Target: a putative bacterial acetyltransferase

Target sequence: MLTFRRAEERDRQAILDISAGVDVFTEEEVETVDELLDCFLHKPDQEDYLFFVACAEPHRAGGDDGQVLGFICVGPTALTDRTYDLYWIAVNKQQHNKGVGRQLLSYTEDYLRSQGVRVIVLETSGTAPYDPTRAFYERVGYEGHLAARDYYRDGDDLWIYAKHLQHRGS

Starting minibinder sequence: MSEEQKKLIEEREAEWKEALAEVRRLKARNEEIEASGDEPTDEEEAEFNAAVRVLMKAFGKYYAAKMS

Modelled complex:
Amino acid sequence: MLTFRRAEERDRQAILDISAGVDVFTEEEVETVDELLDCFLHKPDQEDYLFFVACAEPHRAGGDDGQVLGFICVGPTALTDRTYDLYWIAVNKQQHNKGVGRQLLSYTEDYLRSQGVRVIVLETSGTAPYDPTRAFYERVGYEGHLAARDYYRDGDDLWIYAKHLQHRGS
Amino acid sequence: MSEEQKKLIEEREAEWKEALAEVRRLKARNEEIEASGDEPTDEEEAEFNAAVRVLMKAFGKYYAAKMS
């Protein structure tokens, strides 16, 4: 069983390790994640950038949280009425295909819904390396739309995936 | 890894590094303002937050391509 919570300073190294964990991230890649995490942790009461973690069940009753298995980054979309961007989900390589990413996303969606968020969106590429990304979001109920052909460059289309969190027009 | 995938990753890397440089520049500017005894204006904070969102998106796209 997984537990979920907001990321804290104590999670910094685990988040960096997850980020680095497949096929060697460079120091610059790890520093980028650390820079973003620092922006989040800089003001602990802020809600402008949110990191959540998924943790394994602790081995002992009443102990600390278990190992951090994954994290997710989200934040408000500028110039919208309560729309949020989903930036990425990263899961410990040894935990892939065990539903950690799906469960962490579901937790995050429930949190955002409780805060009045209306829509979660993500931007992705239409090129083949992003096929697994698009397939994942389709499986978990996001609706994908070709938003603009050749948006990034020739042959590299912008796709937008969205999920509504509230009942429409009730 | 295909040549097309290598080229895509290089393009995403350039986008990510440009976005990172902008975040670092604006962070340093805000820190300088605070060191002088002031606070960044709402517009200056919004500019910084916008740059952070650009970096979040750029790095996320890079990460997804690299891990594919």

All structures and binding outcomes here were predicted by a model, not measured.

## Round 1

The edit K17M, in binder helix 1, replaced a lysine that lay against target E28 and formed a salt bridge with it. Computed binding went down. M17 found no lasting partner, so the lost charge pair was the likely cost.

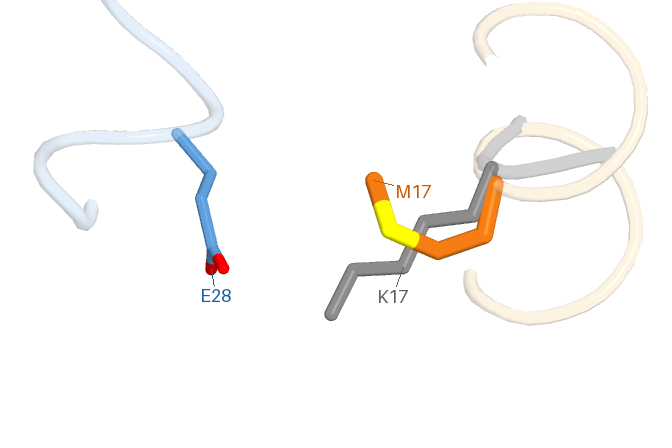
K17M near target E28, with the old side chain gray, the new one orange and target residues blue. In every panel, a dashed line is a polar contact in that particular model; some don't hold up in repeat predictions, and the text doesn't count them.

## Round 2

In helix 2, M56A shortened a side chain nestled among target L36, Y49, F51, Y87 and W88. The variant underperformed the starting design in silico. Alanine reached only L36 and Y87, probably leaving this largely aromatic pocket underfilled.

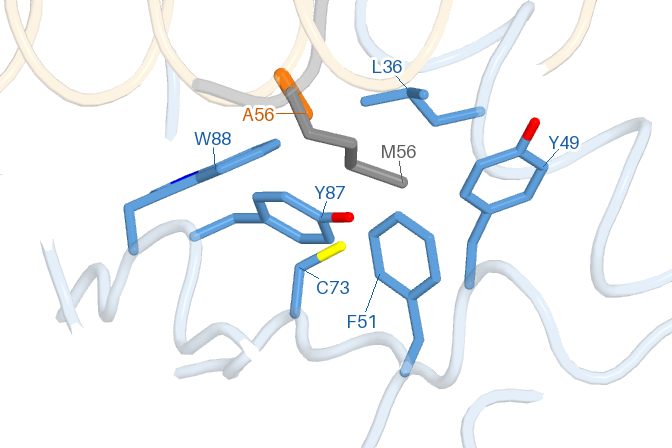
M56A among target L36, Y49, F51, C73, Y87 and W88.

## Round 3

V52A, R53D and Y62V in helix 2 came with S68D at the tail. The old residues had touched target Y49, P76 and Y87, E29, and P129, respectively. Predicted binding was reduced. Binder A52 met target C39 and Y49, but V62 and D68 disengaged. Binder D53 sat near target D48, plausibly adding repulsion.

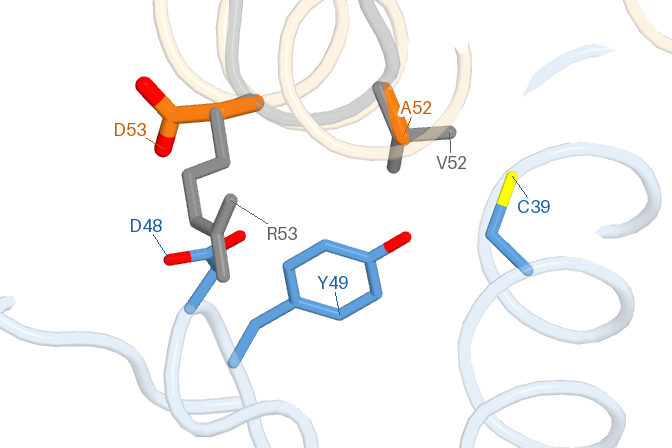
R53D and V52A near target C39, D48 and Y49, with the old binder overlaid on the new pose.

## Round 4

K61L changed a helix 2 lysine that rested on target Y130 and Y152. Computed binding went up, and this became the working design. Leucine kept both contacts and a backbone hydrogen bond to Y130, and added target T124, while binder R12 gained a hydrogen bond to target S125. The tyrosine-lined site apparently preferred an uncharged, hydrophobic chain.

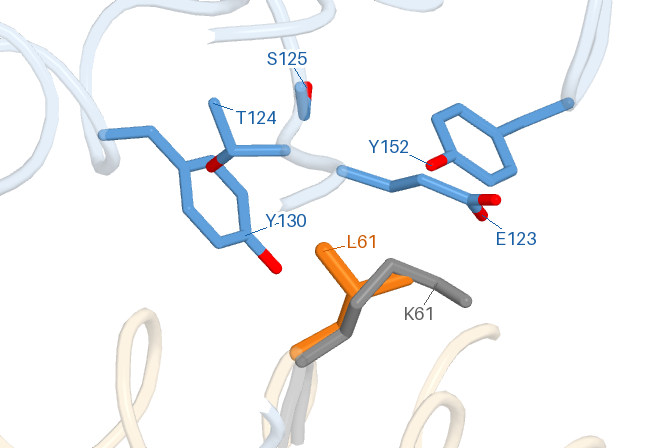
K61L beside target T124, S125, Y130 and Y152.

## Round 5

Helix 2 received E45G, F48Q, K57A and A64V. Binder E45 had paired with target K43, and K57 with target D85 and E123; F48 and A64 had touched target C39 and Y130, respectively. The set underperformed the working design in silico. V64 held its contact, but Q48 only grazed target Y49, and the salt bridges vanished, a likely part of the cost.

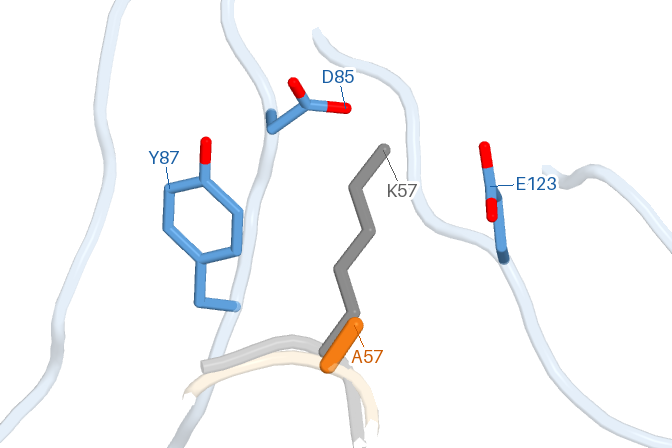
K57A near target D85, Y87 and E123.

## Round 6

L20R in helix 1 joined M56L and A65G in helix 2. Binder L20 had touched target T32, M56 the aromatic pocket, and A65 target Y130. Predicted binding was improved, and all three edits were carried forward. R20 formed salt bridges with target E28, E31 and E35 and hydrogen-bonded to T32. Binder L56 kept most pocket contacts, while G65 made little contact. Matching the acidic helix with arginine seemed the likeliest gain, though it was not isolated.

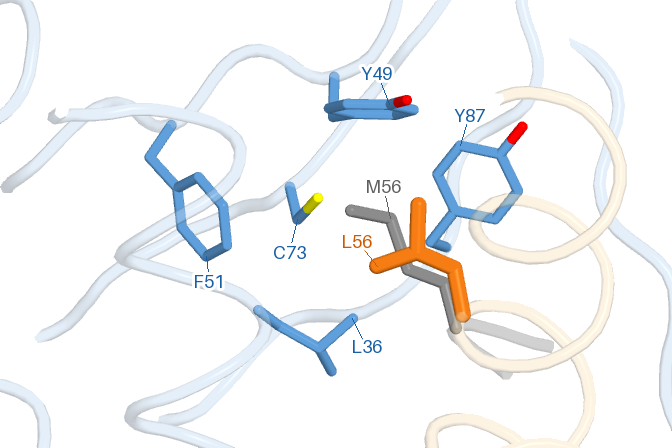
M56L among target L36, Y49, F51, C73 and Y87.

## Round 7

V52T, R53H and L61E all fell in helix 2. Binder V52 had rested on target Y49, R53 had been loosely engaged, and L61 had met target T124, Y130 and Y152. Computed binding went down. H53 gained hydrogen bonds to target D48 and Y87, and E61 to the target T124 backbone. However, E61 no longer packed against the tyrosines, and desolvating its charge may have outweighed those bonds.

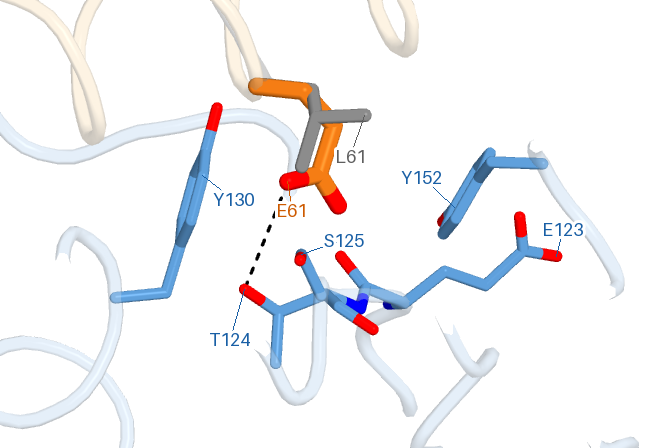
L61E beside target E123, T124, Y130 and Y152.

## Round 8

The edits were Q5F, R20K and K57A. Binder Q5, early in helix 1, had touched target P129, R20 the acidic helix, and K57 target D85, Y87 and E123. Predicted binding was reduced. F5 stayed on P129, but K20 missed target E28 and A57 retained only Y87, suggesting that lost charge pairs mattered.

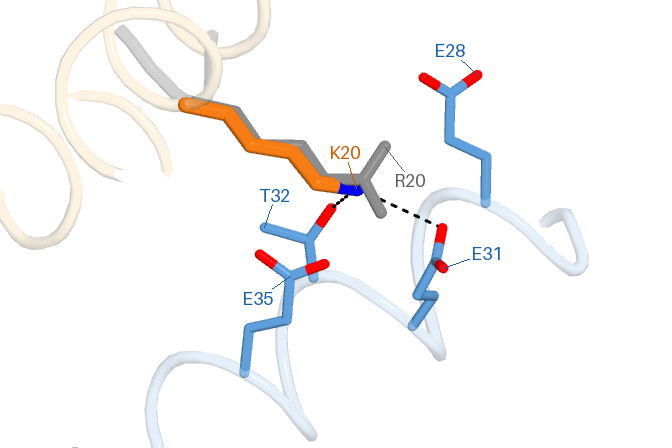
R20K facing target E28, E31, T32 and E35.

## Round 9

W16Y changed a helix 1 residue lying on target E28, E29 and T32. Alongside it, Y63L and K66L changed helix 2 residues that shared target F25, with K66 also paired to target E29. Predicted binding was essentially unchanged, and the edits were not kept. Y16 hydrogen-bonded to target E29 and both leucines met F25, while binder R20 lost salt bridges. Gains and losses may have cancelled.

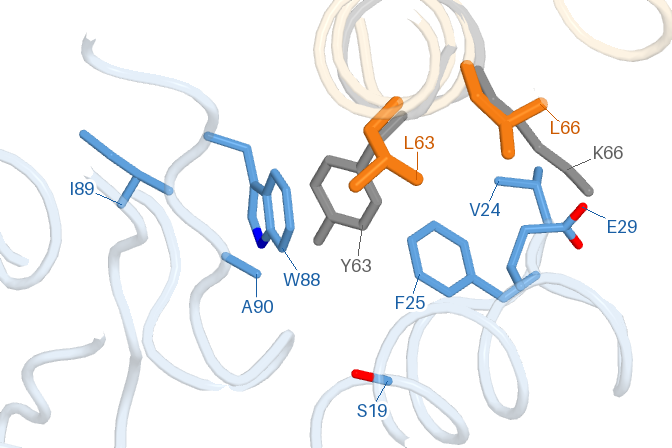
Y63L and K66L near target V24, F25, E29 and W88.

## Round 10

Helix 1 took Q5R, W16F and R24K. Binder Q5 had touched target P129, W16 had covered target E28, E29 and T32, and R24 had paired with target E35. This variant underperformed in silico. R5 kept its contact, but F16 lost E28 and K24 scarcely reached E35, perhaps because both were smaller than the residues they replaced.

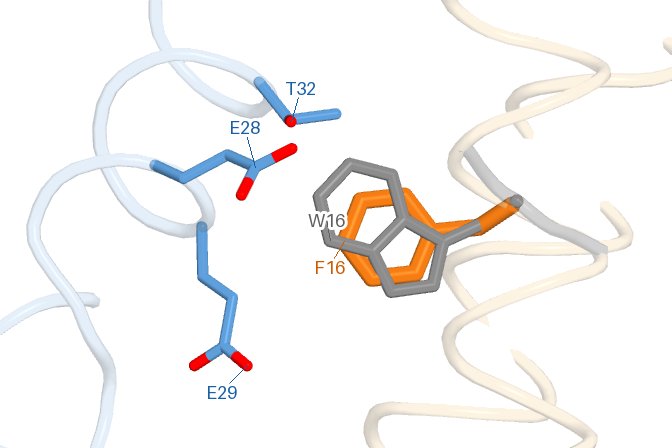
W16F against target E28, E29 and T32.

## Round 11

E13P, E45S, L55K and K57M came together. Binder E13 had sat near target E29, L55 had rested on target T32 and L36, and E45 and K57 had held their salt bridges. Computed binding went down sharply. The binder adopted a different pose, with K55 paired to target E28 and E35 and M57 disengaged. A proline within helix 1 and a charge at a hydrophobic position could each have contributed.

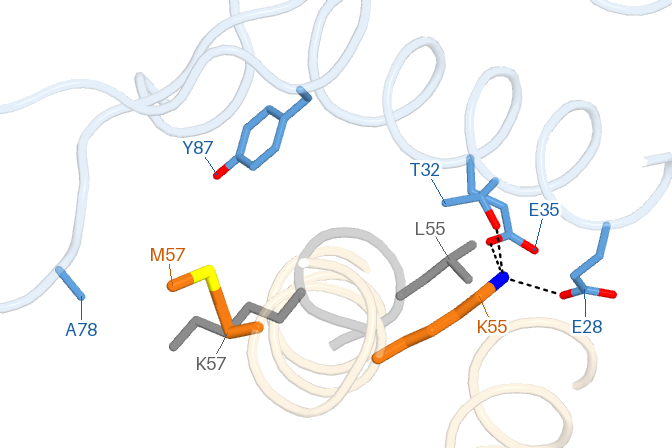
L55K and K57M near target E28, T32, E35 and Y87, with the old binder overlaid on the new pose.

## Round 12

K27R in helix 1 accompanied E44Q, F48L and L61M in helix 2. Binder K27 had grazed target D38, E44 had lacked a partner, F48 had touched target C39, and L61 had occupied the tyrosine-lined site. The variant outperformed the working design in silico by a wide margin and replaced it.

R27 formed a salt bridge with target D38 and lay against C39, while M61 added target S125 to its contacts. Binder Q44 and L48 had no lasting partners, but binder E34 and E39 now reached target H42 and K43. The reach of arginine and the flexibility of methionine may both have helped; their shares could not be separated.

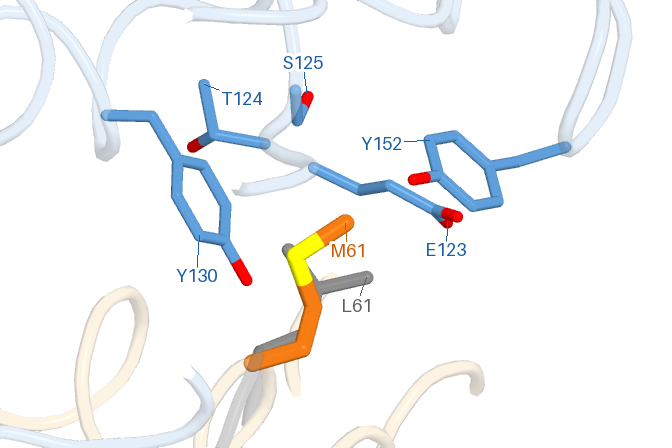
L61M beside target T124, S125, Y130 and Y152.

## Round 13

Next came R12K, W16H and K57N. Binder R12, in helix 1, had bonded to target S125, Y130 and D156, W16 had covered the acidic helix, and K57 had bridged target D85 and E123. Predicted binding was greatly reduced. The pose shifted and none of the replacements made firm contact, suggesting that several anchors had gone at once.

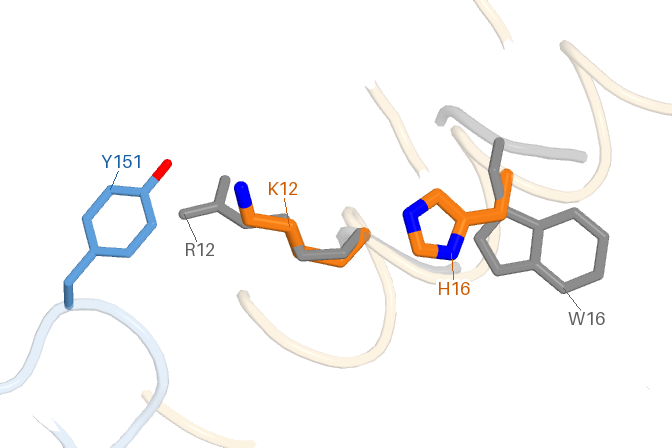
R12K and W16H with target Y151, the old binder overlaid on the new pose.

## Round 14

Helix 2 received V52I, L56M, Y63M and G65A. Binder V52 had touched target C39 and Y49, and L56 the aromatic pocket. Y63 had spanned target S19, F25, W88 and A90, while G65 had skimmed target P129 and Y130. Computed binding went down steeply. I52, M56 and A65 kept or added contacts, but M63 retained only F25, making the missing ring the leading suspect.

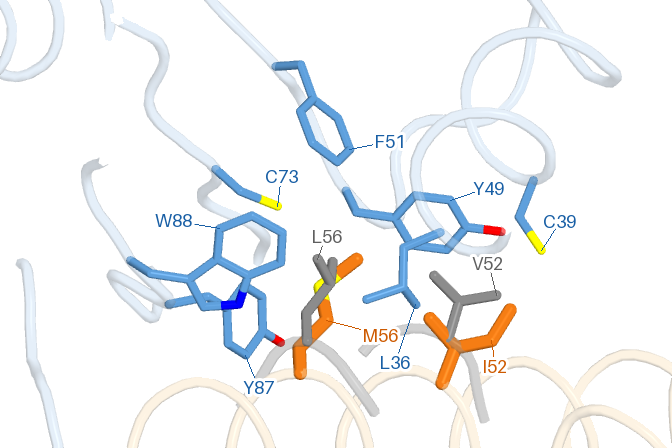
L56M and V52I among target L36, C39, Y49, F51, Y87 and W88.

## Round 15

E11W and E15V replaced helix 1 glutamates paired with target R153. With them, Y63H changed the tyrosine on target F25 and W88, and M67S a residue brushing target G21 and V22. The set underperformed heavily in silico. W11 lay against target Y152 and R153, but both salt bridges disappeared. H63 hydrogen-bonded to target W88 yet lost S19 and A90. Either loss could have mattered.

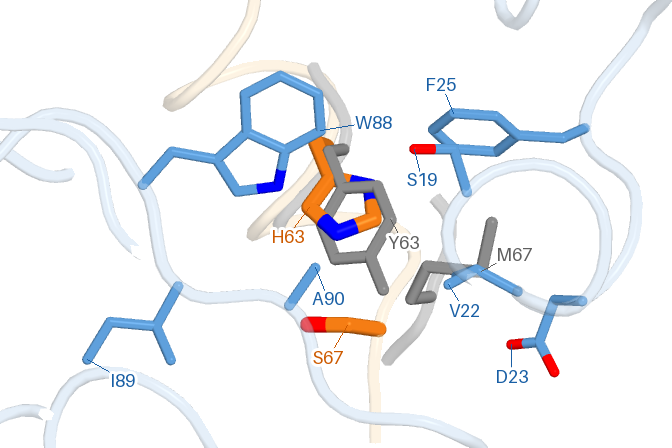
Y63H and M67S near target V22, D23, F25 and W88.

## Round 16

The edits were R20G, E45W, N49R and K57L. Binder N49, in helix 2, had touched target D48 and Y49, and the other three had all held salt bridges. Predicted binding was much reduced. R49 paired with target D48, but G20 touched nothing steadily, and W45 and L57 merely leaned on target K43 and Y87. The new charge pair apparently could not repay those removed.

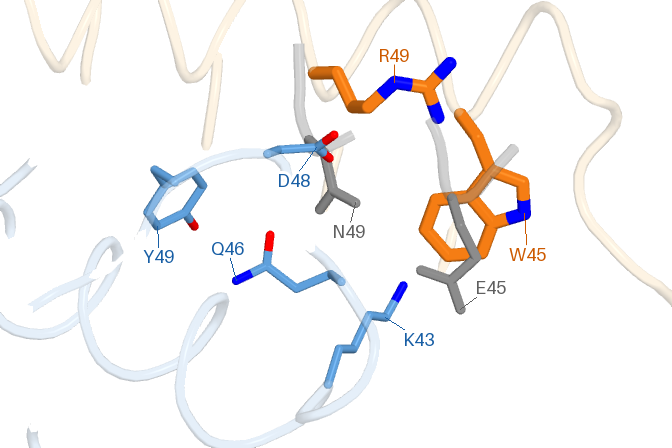
N49R and E45W near target K43, Q46, D48 and Y49.

## Round 17

R27H, K57Y and F59Y were combined. Binder R27 and K57 had paired with target acids, while F59 in helix 2 had sat among target F25, E29, T32, V33 and W88. Computed binding went far down. In a shifted pose, H27 hydrogen-bonded to target D38, Y57 hardly engaged, and Y59 lost T32 and V33. Missing positive charges and a hydroxyl in a snug site were plausible causes.

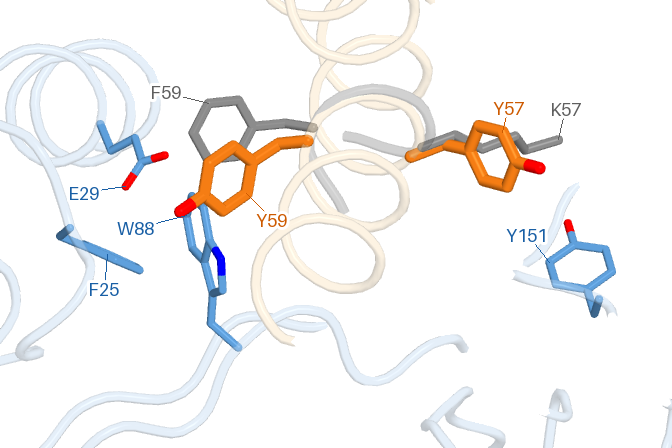
F59Y and K57Y near target F25, E29, W88 and Y151, with the old binder overlaid on the new pose.

## Round 18

Helix 2 took A46E, L55A and K57E. Binder A46 had grazed target D48, L55 had touched target T32 and L36, and K57 had bridged target D85 and E123. In silico, the variant underperformed severely. The pose moved, E46 found no partner, and A55 kept only L36. Binder E57 lay near target D85, probably turning attraction into repulsion.

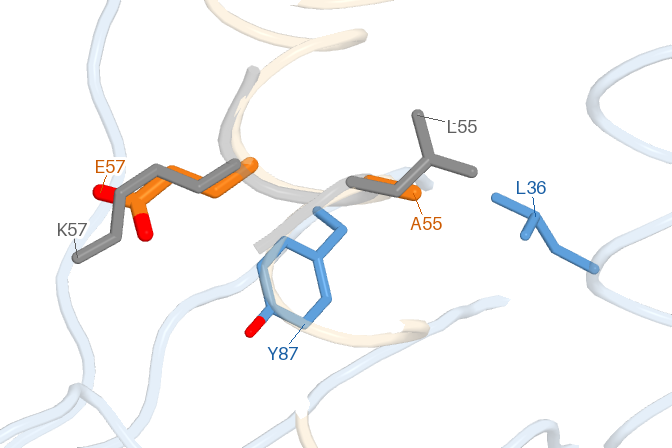
K57E and L55A near target L36 and Y87, with the old binder overlaid on the new pose.

## Round 19

R20F came with G65L and K66E. Binder R20 had paired with target E28, E31 and E35, G65 had skimmed target P129 and Y130, and K66 had paired with target E29. Predicted binding was reduced. The pose shifted, placing F20 on target E29, T32 and V33, L65 on target P129 and Y130, and E66 on target V22. The added packing seemingly did not replace the salt bridges.

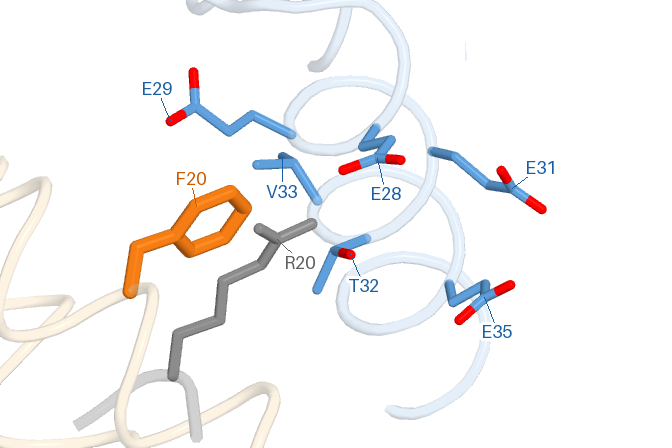
R20F facing target E28, E29, E31, T32, V33 and E35.

## Final design

The best design came from round 12 and far outperformed the start in silico. It carried L20R, K27R, E44Q, F48L, M56L, K61M and A65G.

Final sequence: MSEEQKKLIEEREAEWKEARAEVRRLRARNEEIEASGDEPTDEQEAELNAAVRVLLKAFGMYYAGKMS

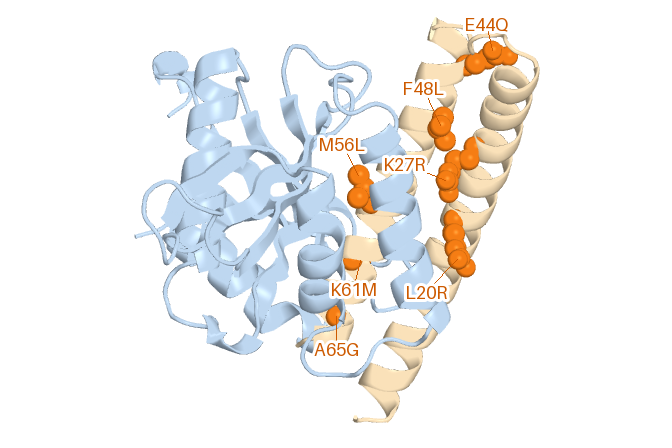
The final complex, with the target pale blue, the binder pale orange and side chains that differ from the start as orange spheres.

## What the target wanted

The predictions favored a hydrophobic face on helix 2, flanked by complementary charges. Binder L56 filled the pocket around target Y49 and Y87, L55 covered target T32 and L36, and the rings of F59 and Y63 met target F25 and W88. At binder position 61, leucine or methionine suited the site by target Y130 and Y152.

Along the target's acidic helix, from E28 to D38, they favored arginine at binder positions 20, 24 and 27, lysine at 17, and a large aromatic residue at 16. Elsewhere, binder R12 paired with target D156, E11 and E15 with target R153, and K57 with target D85 and E123. Every variant lacking K57 had reduced predicted binding, although each carried other edits too.

The predictions argued against removing these salt bridges, placing acids beside target acids, shrinking binder position 56 to alanine, or putting charge at 55 or 61. Only positions 17, 56 and 61 were edited alone, so the other preferences remained inferences from combined edits.